Mutating a minibinder against a DUF1285 protein

The target was a DUF1285 domain-containing protein from Halomonadaceae.

Target sequence: MSLEPLLAHLAPLGPMPPLERWDPPLSGDMDLTIDAEGHWIHEGAPIRRAPLVRLLASVLRREADGHYYLVSPEEKWRIRVVDRPLLIVDADRDEGGDWWLTTQVGERVRLDGDHLLTLSRTPDGARVPELALRHGLSGRLNRPLFYRLVEAAEHRRRGETLALGLASGGHWHPLGCLDADGNEVACD

Starting binder: MSSSSSSSSSEFVEWLKQALQNIKEENESSNLSEEEIREDVEILITLFRIFPKDYPELIELLKKIFS

Backbone model:
Amino acid sequence: MSLEPLLAHLAPLGPMPPLERWDPPLSGDMDLTIDAEGHWIHEGAPIRRAPLVRLLASVLRREADGHYYLVSPEEKWRIRVVDRPLLIVDADRDEGGDWWLTTQVGERVRLDGDHLLTLSRTPDGARVPELALRHGLSGRLNRPLFYRLVEAAEHRRRGETLALGLASGGHWHPLGCLDADGNEVACD
Amino acid sequence: MSSSSSSSSSEFVEWLKQALQNIKEENESSNLSEEEIREDVEILITLFRIFPKDYPELIELLKKIFS
């Protein structure tokens, strides 16, 4: 495999804009919604081009109030996010055994201490992992990937419960926990 | 415009210029139709209102990059 496709992915991901340096006033609400399936819907129509979604995601942040904003040095605009702003659509292991997850816009992220998986509820109440990314953003694992990772998961016994997870980047990343009957229970 | 604000705007415009150039290159390698490219440009024009002070310069960049 040549390095040119990998370098092309890295080239669009040059230095990220320094969002942490910007503290502009709120300008209003933008008619932009990110739905639970990762569709970015602008004025009722989906943005279908991954490079455009990636551009917008580079200037998106979640602030302490729990809301999501597109930000520039001069303005910020609130958008709606139904679940999480990005979807995780693929995963693979490197030769060292670490897991790498791929966002819907082609970003590859290693599971490690800076990028943890945590379990949380989706709007329909299911417990599905989300991957910490940057600036308060996270990506929700899509269901086919989640179930594939459960099949590849390591198992750890904790008393009468079985913890399923991935070991990567020096950390344990939980996918779920089961009781003795095989029913899903909270991971402690 | 303060020196901090001016410096931040310059960095932002430089970043955005590179991002737009990368989109153009990706469009070319993906063999997008002229209509698909026009749709990208229309979306970008609408969304650039989040950058109102830079809007004229950003529109000029779009014209240069996607002409």

Every structure and verdict on binding here came from computation, not experiment.

Round 1. The first mutations, W15V and L47W, were expected to hurt relative to the starting binder, which remained the template for further edits. In the binder's first helix, Trp15 had rested against the target's Pro17, Leu55, Ser58 and Val59, whereas valine only grazed Gly14 and Pro15. In the second helix, the new Trp47 kept the target's Leu56 and traded His42 for Val59 and Leu70. Losing the broad ring at 15 was a plausible cost, though neither mutation was tested alone.

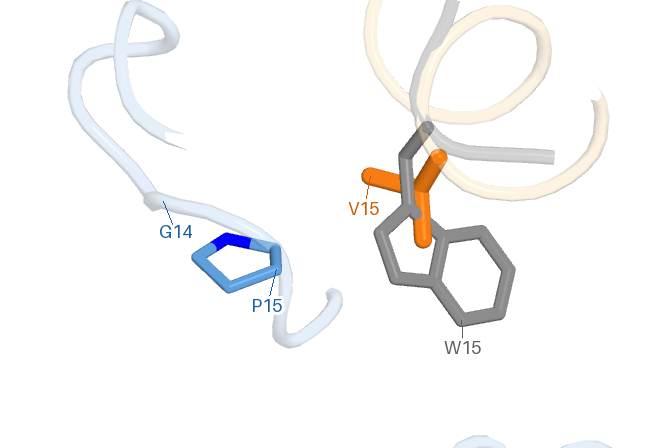
W15V beside target Gly14 and Pro15, with the old side chain gray, the new one orange and the target's residues blue. Here and below, any dashes link polar atoms that lie close in one sampled model; only those that persist from model to model count as bonds in the text.

Round 2. L32F with F51I was expected to hurt badly. Both sat in binder loops. Phenylalanine at 32 met the target's Arg49 as leucine had, but isoleucine at 51 lost the contact with target Ser72. The binder also moved, and its Thr46 left the target's His42. Perhaps a branched side chain could not replace the flat ring at 51.

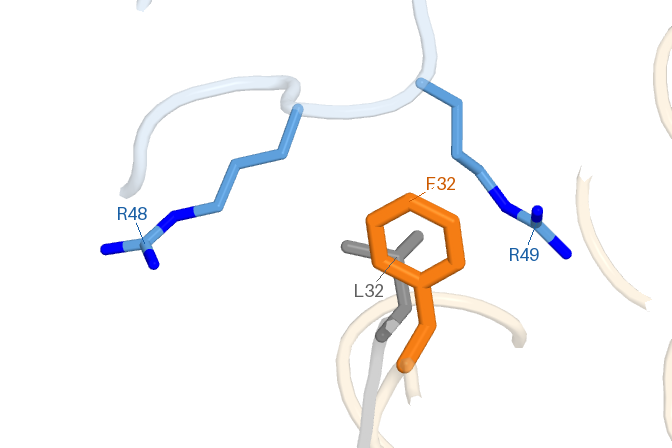
L32F near target Arg48 and Arg49.

Round 3. Next came L47V and K53D, a pair expected to hurt. Valine at 47 exchanged the target's His42 for Met30 and Leu70, keeping Leu56, as the binder repositioned. In the third helix, Lys53 had formed a salt bridge with target Glu74. Aspartate, which shares that glutamate's charge, found no lasting partner, and the reversal probably contributed.

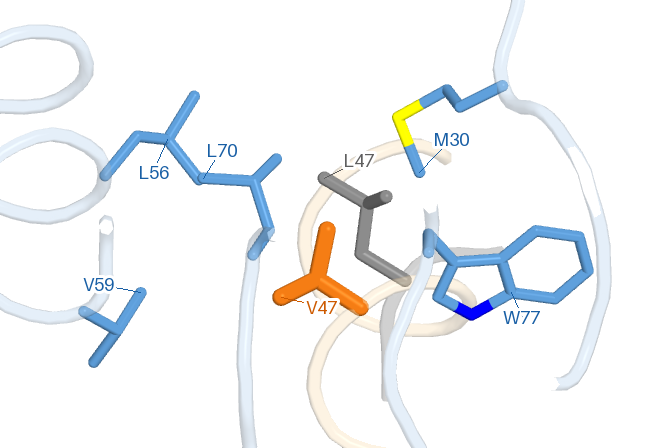
L47V with target Met30, Leu56, Val59, Leu70 and Trp77.

Round 4. I23A and D40N together were expected to hurt severely. Binder Ile23, in the first helix, had covered the target's Pro51 and Leu52, while Asp40, in the second, had touched Leu52 and paired with Arg49. The variant could not be placed reliably, so its contacts were unknown. Removing nonpolar bulk and a charge around one patch may have been too much.

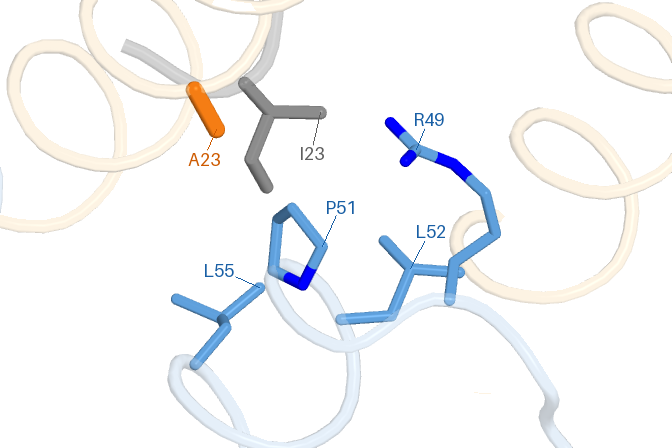
I23A laid onto the earlier pose, near target Arg49, Pro51, Leu52 and Leu55.

Round 5. With L47H and F51M, the change was expected to hurt considerably. The binder settled differently, and its His47 left the target's His42 and Leu56 for Met30 and Trp77, hydrogen bonding to the latter's backbone. Methionine at 51 held nothing consistently. One new hydrogen bond apparently could not repay the lost packing.

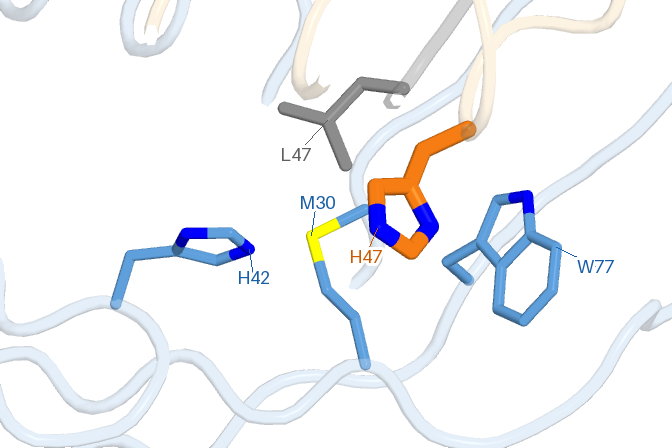
L47H with target Met30, His42 and Trp77.

Round 6. S9R plus D40N was expected to hurt a great deal. In the first helix, Ser9 had only skimmed the target's Pro73 and Glu74, and arginine made a salt bridge to Glu74. Asn40 stayed against target Arg49 but lost both that salt bridge and the Leu52 contact. Both variants carrying D40N had fared very poorly, suggesting that the negative charge mattered there.

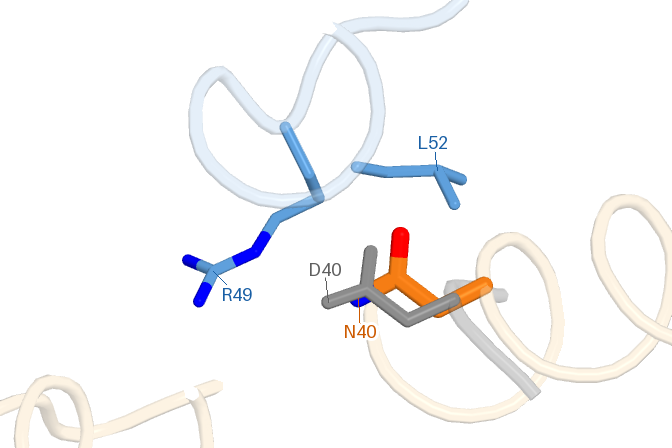
D40N beside target Arg49 and Leu52.

Round 7. N27Y and L32V were expected to help, and this variant became the template. Binder Asn27, late in the first helix, had hydrogen bonded to the target's Arg49. Tyrosine instead lay against both Arg49 and Pro51, residues that suit an aromatic face. Val32 kept the loop's contact with Arg49, and binder Glu36 gained a salt bridge and a backbone hydrogen bond to it, although Ile23 lost target Leu52. The benefit plausibly came from this fuller enclosure of the arginine, with credit belonging to the pair.

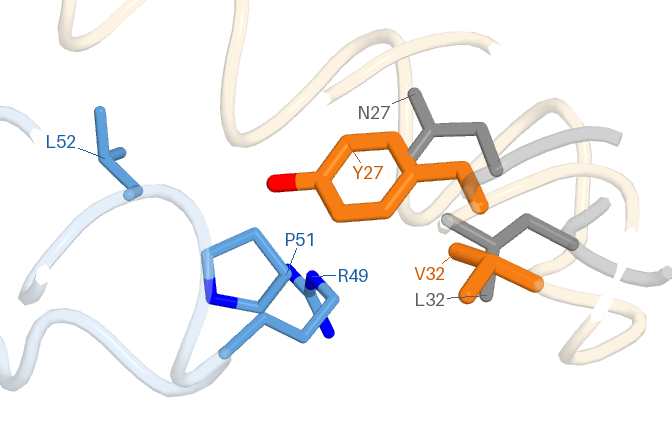
N27Y and L32V around target Arg49, Pro51 and Leu52.

Round 8. On the new template, I23V with Y27M was expected to hurt. Ile23 had spanned the target's Pro51 and Leu55, but the shorter valine reached only Pro51. Methionine at 27 left Pro51 and merely brushed Arg49, and the binder's Glu36 and Glu39 lost interactions with that arginine. The ring may have been supporting its neighbors too.

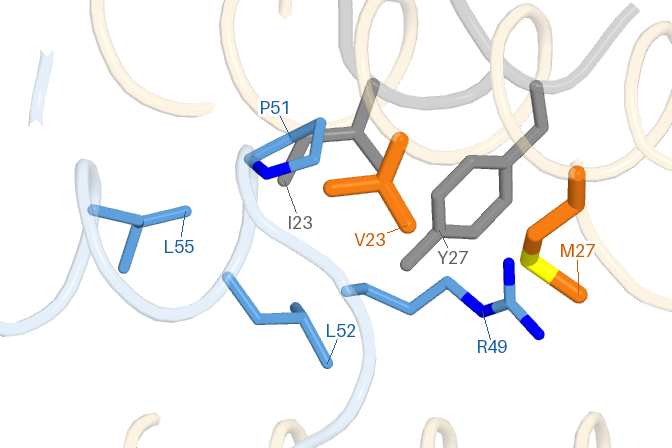
I23V and Y27M near target Arg49, Pro51, Leu52 and Leu55.

Round 9. E11K and E26D, both in the first helix, were expected to make little difference, so the template stood. Neither glutamate nor lysine at 11 engaged the target steadily in this comparison. Aspartate at 26 kept target Pro51 and switched its salt bridge from Arg54 to Arg49 as the binder shifted. Either acid seemed able to find an arginine.

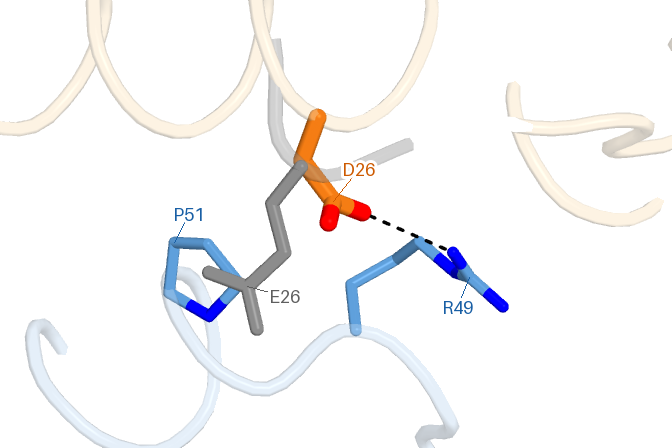
E26D with target Arg49 and Pro51.

Round 10. Combining I23E with L44F was expected to hurt heavily. Glu23 kept the target's Pro51 and gained a salt bridge to Arg54, but gave up Leu55. In the second helix, Phe44 added Leu55 to the Leu52 contact that leucine had made. The binder moved, and its Glu36 came away from target Arg49. A charge or extra bulk in this nonpolar patch may have unsettled the fit.

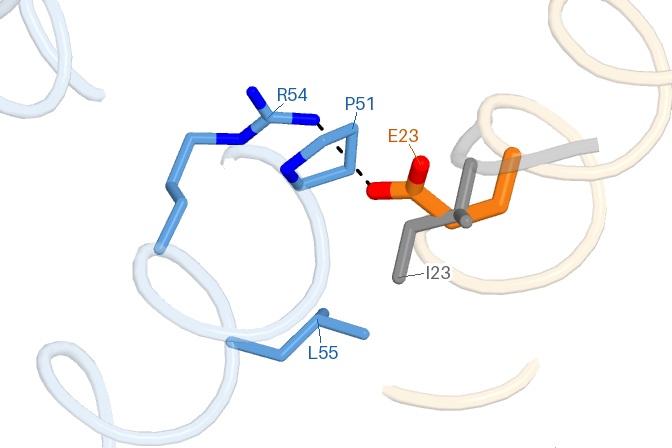
I23E with target Pro51, Arg54 and Leu55.

Round 11. F12A and W15R were expected to hurt. Binder Phe12, in the first helix, had nestled among the target's Trp22, Val59 and Pro73, while alanine scarcely reached Trp22. Arg15 kept Pro17 and Ser58, added Met16 and hydrogen bonded to the backbone of Gly14 and Pro15, but lost Leu55 as the binder slid. Those polar gains seemingly fell short of replacing the aromatic pair.

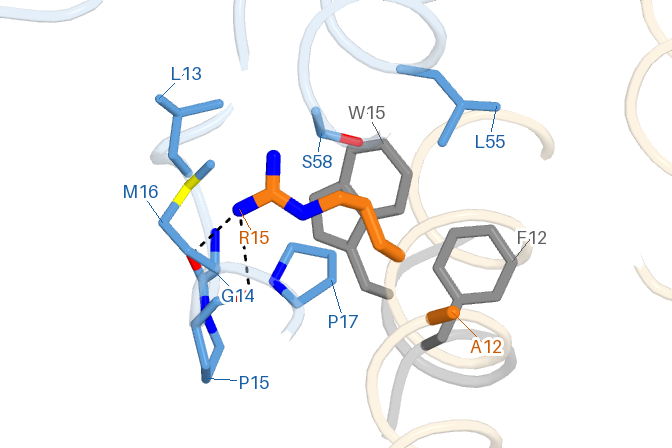
W15R and F12A, with target residues including Gly14, Pro15, Met16, Pro17, Leu55 and Ser58.

Round 12. T46S and I50K, in the second helix, were expected to help, and both entered the template. Thr46 had leaned on the target's His42, whereas serine only glanced off His42 and Glu43. Lys50 preserved isoleucine's contacts with target Met30 and Trp77 and added a hydrogen bond to the Trp77 backbone. Binder Phe51 gained target Glu75 and Trp77, while Val32 lost Arg49. Lysine's nonpolar stem and polar tip probably suited this spot, though the smaller serine could also have contributed.

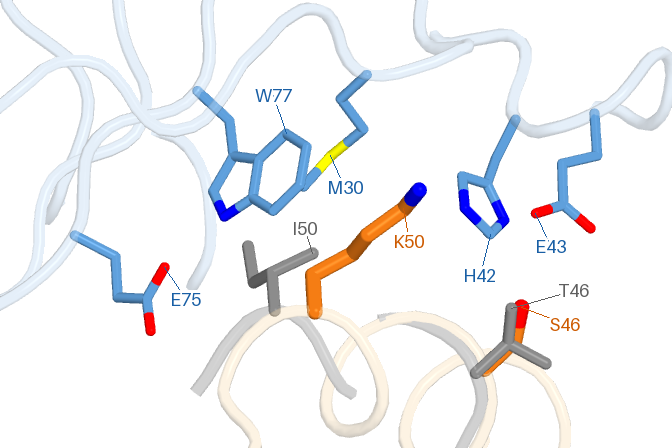
I50K and T46S with target Met30, His42, Glu43, Glu75 and Trp77.

Round 13. E25M with F51Y was expected to leave binding much the same, and was not kept. Position 25, in the first helix, had no regular partner before or after. Tyr51 retained the target's Ser72 but not Glu75 or Trp77. That loss carried no evident penalty, so keeping a ring near Ser72 may have been what mattered.

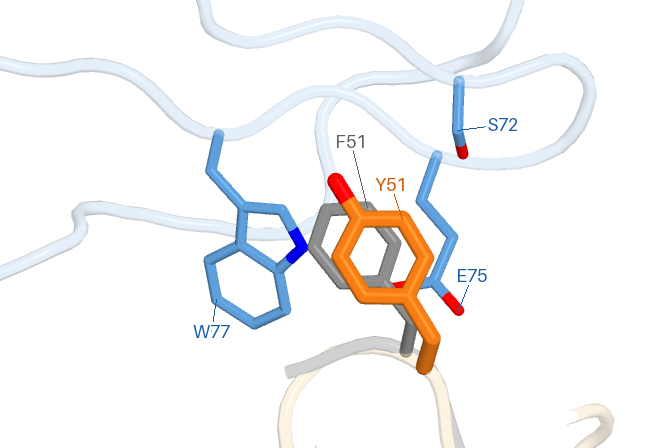
F51Y near target Ser72, Glu75 and Trp77.

Round 14. The pair E36D and F51L was expected to hurt markedly. Asp36, in the second helix, reproduced the glutamate's interactions with target Arg49, but Leu51 lost Ser72, Glu75 and Trp77. The binder shifted, its Lys50 lost target Met30 and the Trp77 hydrogen bond, and its Asp54 approached the like-charged target Glu74. The missing ring looked the likelier cause.

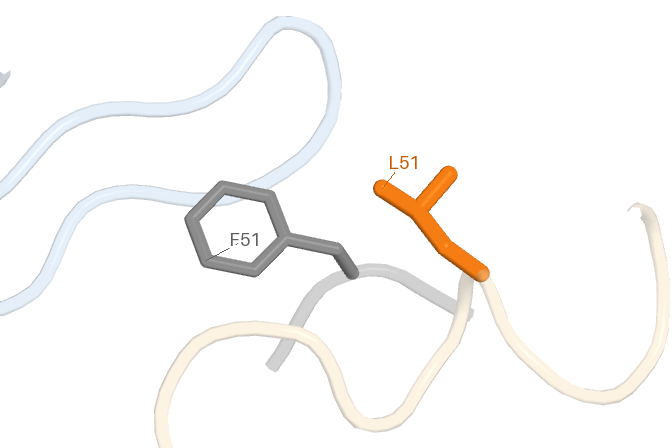
F51L, with no target residue close enough to be drawn.

Round 15. Y27L and E39Q were expected to hurt sharply. Leucine at 27 made only faint contact with the target's Arg49, Pro51 and Leu52. In the second helix, Glu39 had formed salt bridges with target Arg48 and Arg49, and neutral glutamine held neither. Binder Glu36 and Lys50 also lost their backbone hydrogen bonds. Either mutation could have weakened the hold on this basic loop.

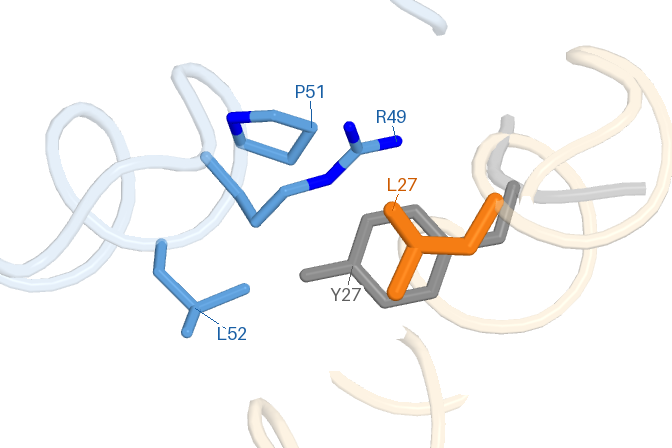
Y27L near target Arg49, Pro51 and Leu52.

Round 16. L44I with F51L was expected to hurt greatly. Ile44 touched the target's Leu52 as leucine had, while Leu51 again lost its partners. Once more, binder Lys50 left target Met30 and binder Asp54 neared target Glu74. The same pattern alongside a different companion mutation strengthened the case against leucine at 51.

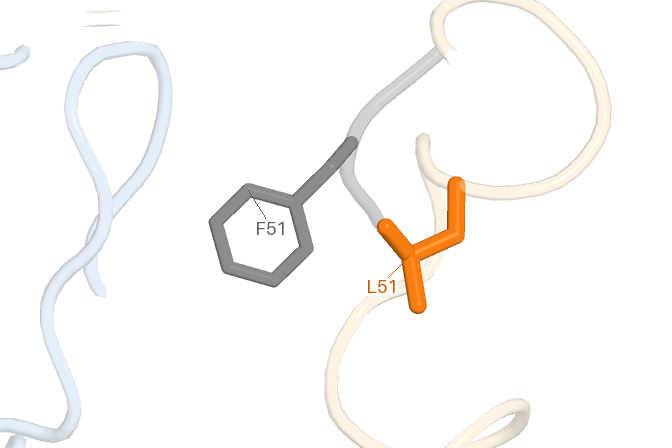
F51L, without any target residue within drawing distance.

The best design overall was the template from round 12, carrying N27Y, L32V, T46S and I50K. It was predicted to bind far better than the start, with a confidently modelled interface.

Final binder: MSSSSSSSSSEFVEWLKQALQNIKEEYESSNVSEEEIREDVEILISLFRKFPKDYPELIELLKKIFS

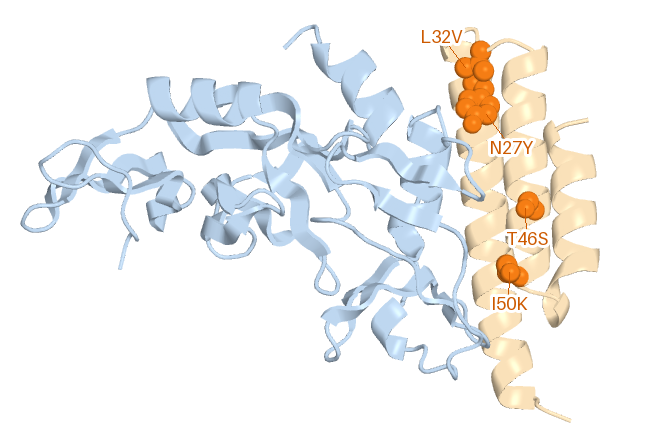
The whole final complex, with the target pale blue, the binder pale orange and the side chains that differ from the start as orange spheres.

Since mutations always came in pairs, the preferences at single positions remained inferences. The predictions favored large aromatics on the binder's first helix: Phe12 against the target's Trp22 and Pro73, and Trp15 against Pro17, Leu55, Ser58 and Val59. Binder Ile23, Leu44 and Leu47 supplied medium-sized nonpolar side chains for the target's Pro51, Leu52, Leu55 and Leu56.

Around the target's Arg48 and Arg49, the predictions favored a ring at binder position 27 and acids at 36, 39 and 40, with another acid at 26 facing Arg54. Near the target's Met30, Ser72, Glu74 and Trp77, they favored Lys50 accompanied by Ser46, phenylalanine or tyrosine at 51, and a positive charge at 53.

The changes they argued against were removing the rings at binder positions 12, 15, 27 or 51, shrinking or charging Ile23, replacing Leu47 with tryptophan, valine or histidine, neutralizing Glu39 or Asp40, and presenting an acid to the target's Glu74.